Shaping an antibody interface against a gamma-glutamylcyclotransferase family protein

The surface covered by the binder is formed by two helical stretches and their adjoining loops. One presents a phenylalanine and an arginine before turning through alanine and glycine, and the other presents serine, methionine, alanine, glutamate and tyrosine. The target is a gamma-glutamylcyclotransferase family protein from Rubritalea, possibly a single domain of it, and the binder is an antibody Fv. All structures and binding effects described here are computed, not measured in the laboratory.

The target sequence is MFEVFVYGSLRQGASNSFRMAGAELLGPGVVSGRLYRVDWYPGIKLSNDRDDASEVIGEVYRIGDSMMAALDEYEGGEYQKKSVQVRKCENCDQAIVWEYLPATEELELIESGDWMDAESP

The starting design is VH: EVQLVESGGGLVQPGGSLRLSCAASGFTISSIFMHWVRQAPGKGLEWVASIYPSSGIISYADSVKGRFTISADTSKNTAYLQMNSLRAEDTAVYYCARGGSEDGDYGIVMAYWGQGTLVTVSS VL: DIQMTQSPSSLSASVGDRVTITCRASQSIGSFLAWYQQKPGKAPKLLIYSASSLQSGVPSRFSGSRSGTDFTLTISSLQPEDFATYYCQQYFTESLTFGQGTKVEIK

Co-folded model of the target and the binder:
Amino acid sequence: MFEVFVYGSLRQGASNSFRMAGAELLGPGVVSGRLYRVDWYPGIKLSNDRDDASEVIGEVYRIGDSMMAALDEYEGGEYQKKSVQVRKCENCDQAIVWEYLPATEELELIESGDWMDAESP
Amino acid sequence: EVQLVESGGGLVQPGGSLRLSCAASGFTISSIFMHWVRQAPGKGLEWVASIYPSSGIISYADSVKGRFTISADTSKNTAYLQMNSLRAEDTAVYYCARGGSEDGDYGIVMAYWGQGTLVTVSS
Amino acid sequence: DIQMTQSPSSLSASVGDRVTITCRASQSIGSFLAWYQQKPGKAPKLLIYSASSLQSGVPSRFSGSRSGTDFTLTISSLQPEDFATYYCQQYFTESLTFGQGTKVEIK
Repeated sequence: MFEVFVYGSLRQGASNSFRMAGAELLGPGVVSGRLYRVDWYPGIKLSNDRDDASEVIGEVYRIGDSMMAALDEYEGGEYQKKSVQVRKCENCDQAIVWEYLPATEELELIESGDWMDAESP
Repeated sequence: EVQLVESGGGLVQPGGSLRLSCAASGFTISSIFMHWVRQAPGKGLEWVASIYPSSGIISYADSVKGRFTISADTSKNTAYLQMNSLRAEDTAVYYCARGGSEDGDYGIVMAYWGQGTLVTVSS
Repeated sequence: DIQMTQSPSSLSASVGDRVTITCRASQSIGSFLAWYQQKPGKAPKLLIYSASSLQSGVPSRFSGSRSGTDFTLTISSLQPEDFATYYCQQYFTESLTFGQGTKVEIK
């Protein structure tokens, strides 16, 4: 079993939440990083800088091997799995996140860190 | 052991309503995708709607949004398709289908199918 | 919606022939593609999922492959029971879409 942090299209109410069908929701959480609008979907850049207060809002799920494989296929080559600390989650303090690999300098920063505030329009 | 039995098809006038049932056995529908797929006479397959009951996930084809409602009663282990404002182009055999597993991408794929029930919309 | 374009619309082949059916997606769908077989008067039957994974109980003469947005179903040695219509279906989006079908006739 794996704990995963989802912050974009896989979140409850988001366009691809159906891919999380059958997973156990552990609750809301936040990770240190910055959230960018890639297209109809976002990308996170994780922060290791203690002086960077930026947070990304998301949800933590517990998933098995079959769902992990499906999500890896869905996320594809633009993302890479990383282990992160999760804050403000009662049932989990670490999770796996798919971090966006391409450059973000020309992408819109989502200042709230919350995709559900920024999702279309 | 997995079995899906559709019922409730029949002849109905344009503008009318009909409710289809898909009685499931050999598994519990609460944690599985259930799908409705239709096939007009001599035509191909068309997806209509899907539900994952325990997750509350529901989706519809554009051609039926606002007219059709998919639902499930887990206590009866049965999925439903309520069809309102029926049109001649809704005439088809309606199949119930089930996902292959409880999660993952195989869980979305239509691994098990019922026999179908015929809906004819004609004046 | 994602359009799935199958070709050919129909074909005739002899028992033992290698048969190839193609399906092209209107956008990238990864490997989220299934193949179904439907015989006259019967419900569809799943053959292939995840573009190339064989469903349990399906004969090994059936195989699937992907090249970009082009997907291929191959029957390595056609048998009399393979007379059917074959459909591809994407499940990358929650708006599931089927191809128009390919009818395979045995000579």

Numbering is sequential along each chain, rather than by an antibody convention. Binder residues are marked heavy or light, and unmarked residues belong to the target. Each step modifies the current lead, initially the starting design.

The first step makes the change heavy I108Y in CDR-H3, where the isoleucine rests against F18. In the model, the variant is seemingly a far weaker binder than the current lead and is discarded. It cannot be placed reliably on the target, perhaps because the space beside F18 accommodates a compact aliphatic group but not a long, rigid phenol.

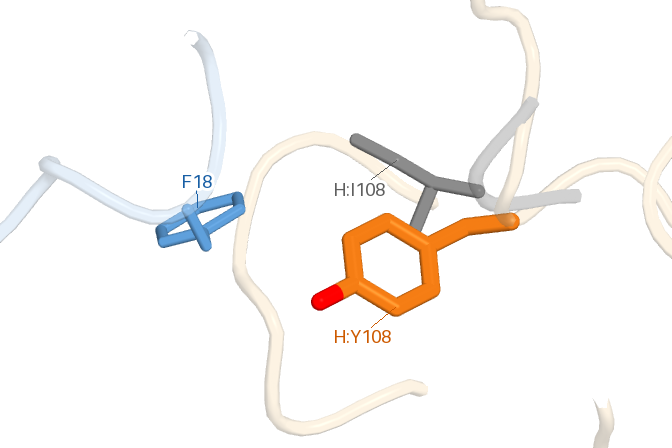
Heavy I108Y is shown beside F18, with the old side chain in gray, the new one in orange and the target in blue. In every panel, a dashed line is a polar contact in that particular model; some don't hold up in repeat predictions, and the text doesn't count them.

The second step combines heavy I108G and A111D with light G30S and E94G. Heavy I108 and light E94 both lie against F18, light G30 grazes E73, and heavy A111 has no lasting target contact. The variant is predicted to associate far less readily, and the lead stands. No dependable complex emerges. The glycines strip away side chains that cover F18, a plausible cost, although the changes cannot be judged separately.

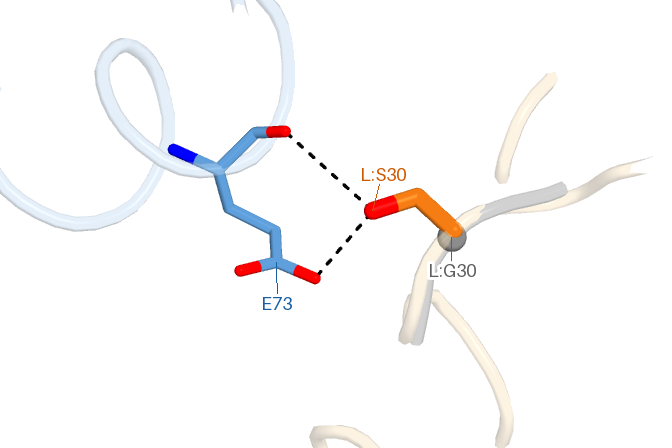
Light G30S is shown near E73.

Next come heavy I57E, heavy D105Y and light S31G. Heavy I57, in CDR-H2, contacts F18 and A21, heavy D105 meets A70, and the backbone of light S31 hydrogen-bonds to E73. Predicted affinity is far lower, so none is retained. The binding arrangement is uncertain, but a carboxylate against the nonpolar F18 and A21 is one likely liability.

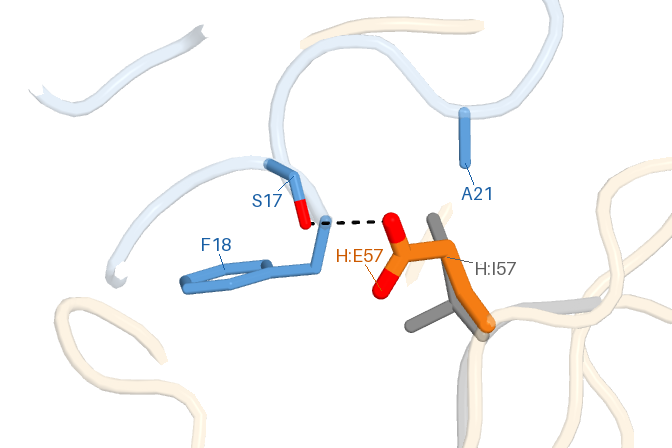
Heavy I57E is shown with S17, F18 and A21.

The fourth step, heavy Y52G, removes a CDR-H2 ring that lies over A21 and G22. Modelled binding greatly underperforms the current lead, which is kept. The variant finds no convincing position on the target. Alanine and glycine leave a shallow surface that a flat ring can cover closely, and losing that cover probably explains the result, though glycine may also loosen the loop.

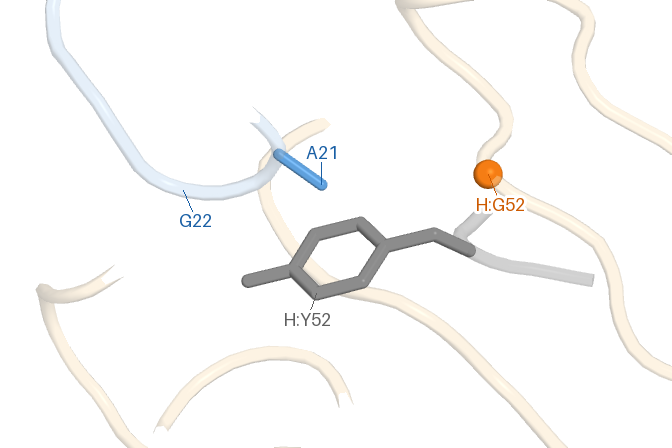
Heavy Y52G is shown with A21 and G22.

The fifth step introduces heavy F33L and G104R with light T93H and E94M. Heavy F33, in CDR-H1, contacts F18 and A21, and light E94 contacts F18. Heavy G104 only skims S66, M67 and A70, as light T93 does F18 and R19. The variant is seemingly a much weaker binder in the model and is dropped. Its placement is unresolved. Arginine might crowd the helix where glycine fits, or the lost heavy-chain ring might matter more.

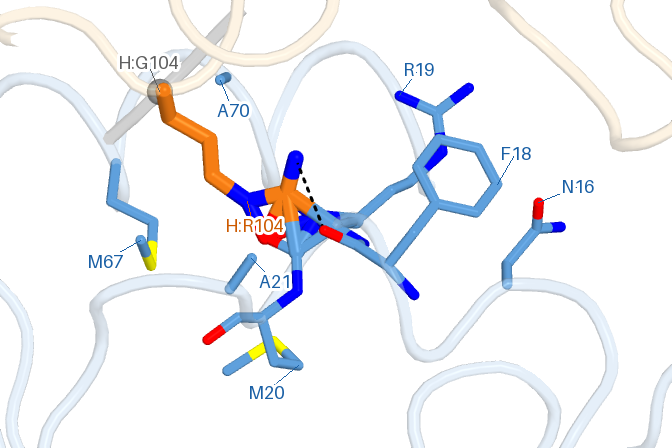
Heavy G104R is shown with N16, F18, R19, M20, A21, M67 and A70.

The sixth step joins heavy Y52F and D105E to light F32I and F92E. The heavy residues contact A21 and G22, and A70, respectively. Light F32 lies against E73 and Y74, while light F92 touches Y74 and hydrogen-bonds to R19 through its backbone. The variant is expected to associate far less readily and is set aside. No reliable geometry is obtained, but removing both rings beside Y74 seems a likelier cause than the conservative heavy-chain changes.

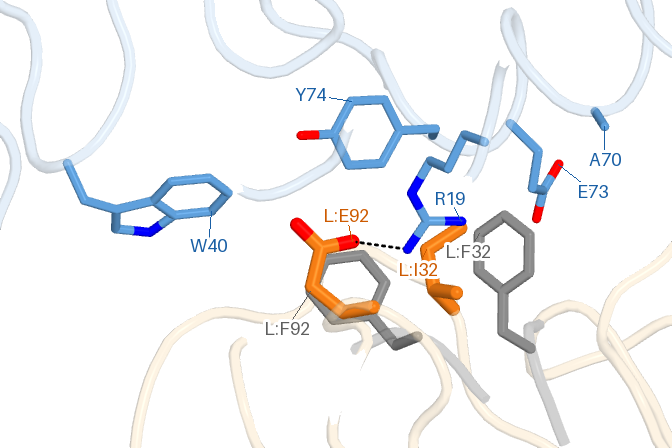
Light F92E and F32I are shown with R19, W40, A70, E73 and Y74.

Heavy F33N, heavy E102D and light S31V follow. Heavy F33 covers F18 and A21, heavy E102 brushes A21 and G22, and light S31 makes its backbone bond to E73. Computed affinity is much lower, leaving the lead unchanged. With no trustworthy complex the cause stays open, although a small polar asparagine would seem a poor cover for a hydrophobic patch.

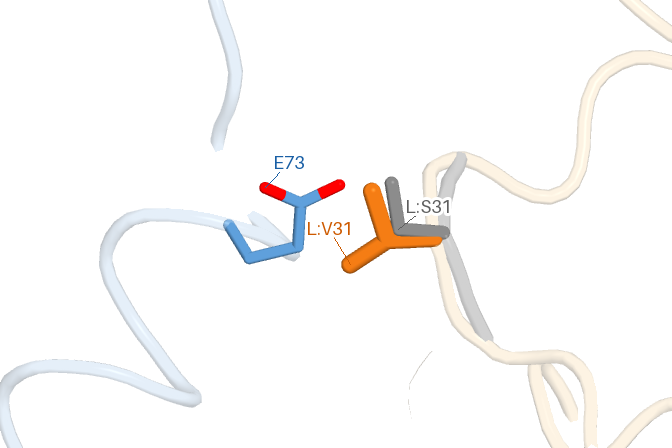
Light S31V is shown near E73, with the variant superimposed on the earlier design's pose.

The eighth step makes light F32I alone, replacing the CDR-L1 ring that contacts E73 and Y74. Predicted binding underperforms the current lead, plainly but less severely than in the sixth step, and phenylalanine stays. Isoleucine still contacts E73 and Y74 and also reaches R19, so lost contacts do not explain the decline. A flat ring may simply fit here better than a branched chain.

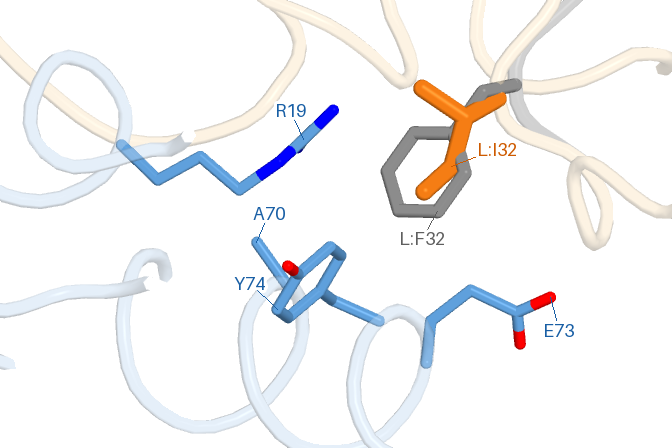
Light F32I is shown with R19, A70, E73 and Y74.

The ninth step combines heavy Y52I and E102K with light S31N and F32A. It alters the ring over A21 and G22, the glutamate at their edge, the serine bonded to E73 and the ring against E73 and Y74. Modelled with the target, this is seemingly a far weaker binder, and it is not kept. No stable placement is found, consistent with the earlier cost of removing either ring, though the other changes may contribute.

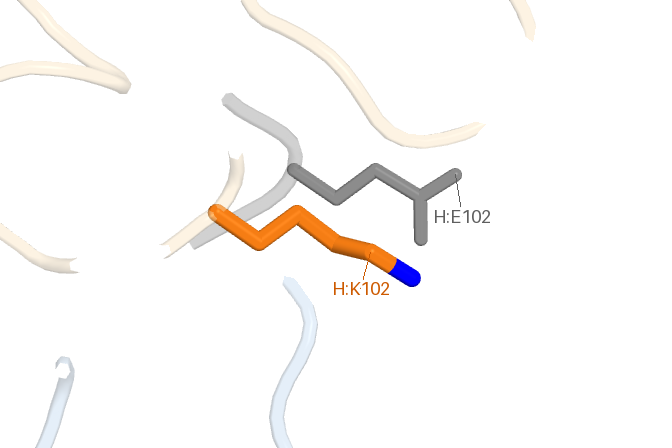
Heavy E102K is shown superimposed on the earlier design's pose, with no target residue close enough to be drawn.

The tenth step rewrites CDR-L3 with light F92Y, T93D and E94I. Light F92 bonds to R19 through its backbone and touches Y74, light T93 grazes F18 and R19, and light E94 contacts F18. The variant is predicted to associate more readily and becomes the current lead. Each position keeps its partners, so the contacts alone do not explain the gain. Tyrosine preserves the ring, isoleucine may suit F18 better than a charged glutamate, and aspartate may complement nearby R19, but no change can be credited individually.

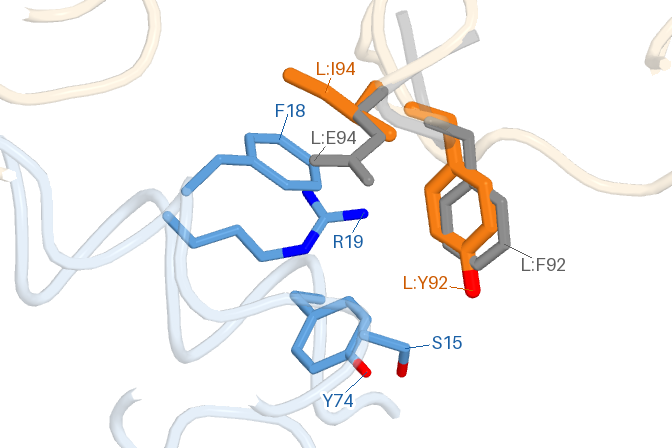
Light F92Y and E94I are shown with S15, F18, R19 and Y74.

The eleventh step applies heavy F33W and I108V with light G30F and F32G. In this lead, heavy F33 contacts only A21, heavy I108 meets F18, light G30 skims E73, and light F32 lies against E73 and Y74. Predicted affinity is far lower, and the changes are discarded. Heavy W33 spans F18 and A21 and light F30 reaches E73, but heavy V108 and light G32 lose steady contact. Heavy Y52 gains a bond to the G22 backbone and light Y92 settles against R19, while heavy I57 leaves A21 and the bonds from heavy D103 to S66 and light S31 to E73 disappear. The missing light-chain ring is again a likely contributor.

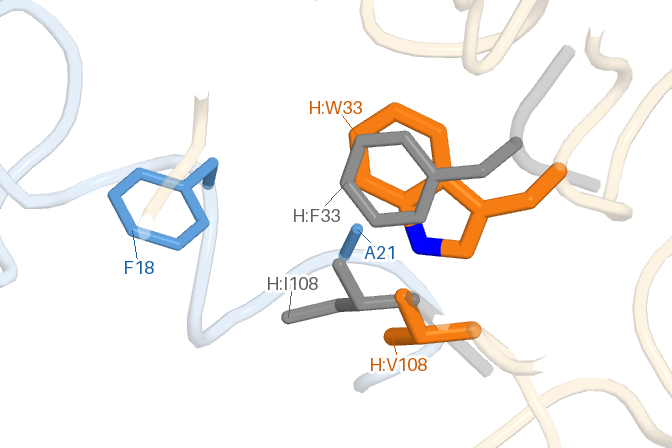
Heavy F33W and I108V are shown with F18 and A21.

The twelfth step makes heavy F33W, E102D, D105M and M110A. The original residues respectively contact A21, brush A21 and G22, rest on A70, and make no lasting target contact. Computed binding outperforms the current lead, and all four are carried forward. Heavy W33 covers F18 and A21, heavy D102 meets S66, heavy M105 extends across A70 and E73, and heavy A110 stays out of contact. Heavy D103 trades its bond with S66 for one to the M67 backbone, and light S31 adds a bond to E73. Broader nonpolar coverage and one less acid near E73 could both help. Heavy F33W and E102D each appeared in a discarded variant, which shows how little a combined result says about any one change.

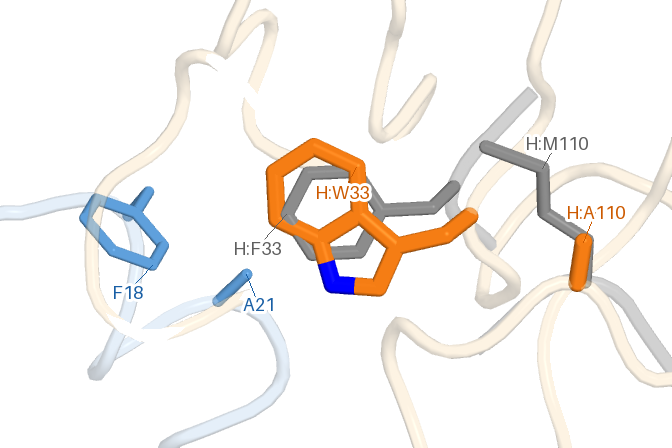
Heavy F33W and M110A are shown with F18 and A21.

The thirteenth step brings heavy S55G and D102S together with light F32T and I94K. Heavy S55 grazes A21, heavy D102 meets S66, light F32 contacts E73 and Y74, and light I94 lies against F18. The modelled variant is seemingly a far weaker binder and is not adopted. Its position on the target is indeterminate. Losing the ring beside Y74 and putting a charge against F18 are both plausible causes.

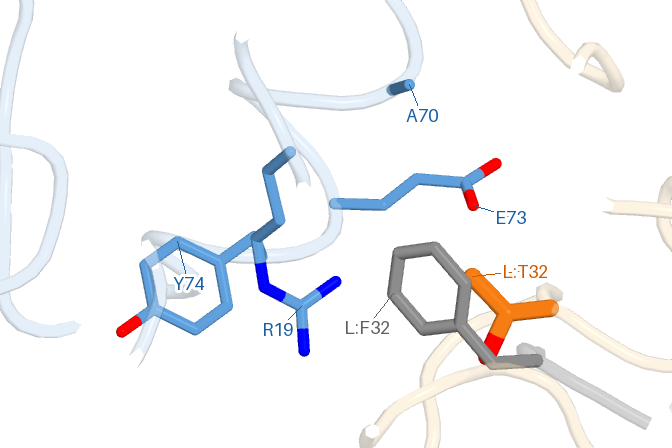
Light F32T is shown with R19, A70, E73 and Y74.

The fourteenth step is light G30R, at a CDR-L1 glycine that only skims E73. The variant is predicted to associate more readily and becomes the current lead. Arginine rests against E73 and hydrogen-bonds to the backbone of E73, Y74 and E75. Carbonyls exposed at the end of a helix suit a positively charged donor, which probably accounts for the gain. Elsewhere, heavy S55 contacts A21 and bonds to the G22 backbone, and heavy D103 returns from the M67 backbone to S66. Heavy D102 loses contact with S66, as does heavy I108 with F18.

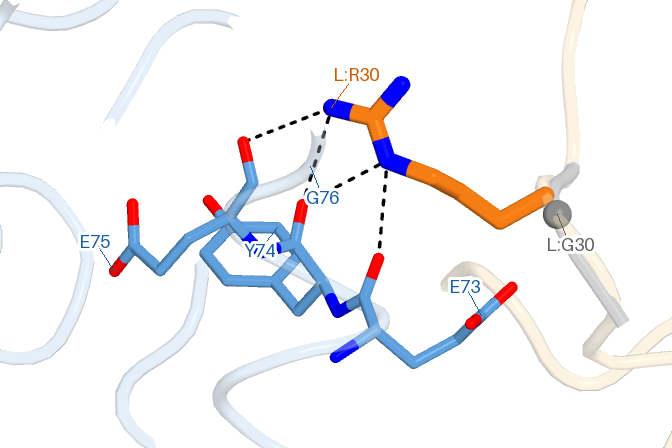
Light G30R is shown with E73, Y74, E75 and G76.

This variant is the best design overall, with a confidently modelled interface and far better predicted binding than the start. It carries heavy F33W, E102D, D105M and M110A, and light G30R, F92Y, T93D and E94I.

Its sequence is VH: EVQLVESGGGLVQPGGSLRLSCAASGFTISSIWMHWVRQAPGKGLEWVASIYPSSGIISYADSVKGRFTISADTSKNTAYLQMNSLRAEDTAVYYCARGGSDDGMYGIVAAYWGQGTLVTVSS VL: DIQMTQSPSSLSASVGDRVTITCRASQSIRSFLAWYQQKPGKAPKLLIYSASSLQSGVPSRFSGSRSGTDFTLTISSLQPEDFATYYCQQYYDISLTFGQGTKVEIK

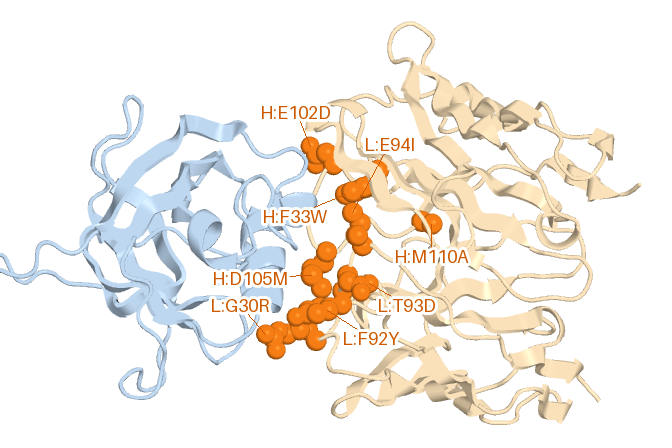
The whole final complex is shown with the target in pale blue, the binder in pale orange and the side chains that differ from the start as orange spheres.

Taken together, the predictions favor aromatic and aliphatic cover over F18, A21 and G22, supplied by heavy W33, Y52 and I57 and light I94. Around E73 and Y74 they favor rings at light 32 and 92 and a long, positively charged donor at light 30 that reaches the backbone at the helix end. Heavy M105 lies across A70 and E73, while heavy S55, heavy D103, light S31 and the backbone of light Y92 bond to G22, S66, E73 and R19, respectively. Single changes give the firmest support to light R30, light F32, heavy Y52 and heavy I108, although the last no longer contacts F18 in the best design. The predictions argue against removing the rings at heavy 52 or light 32, placing tyrosine at heavy 108 and, more tentatively, putting charged side chains against F18.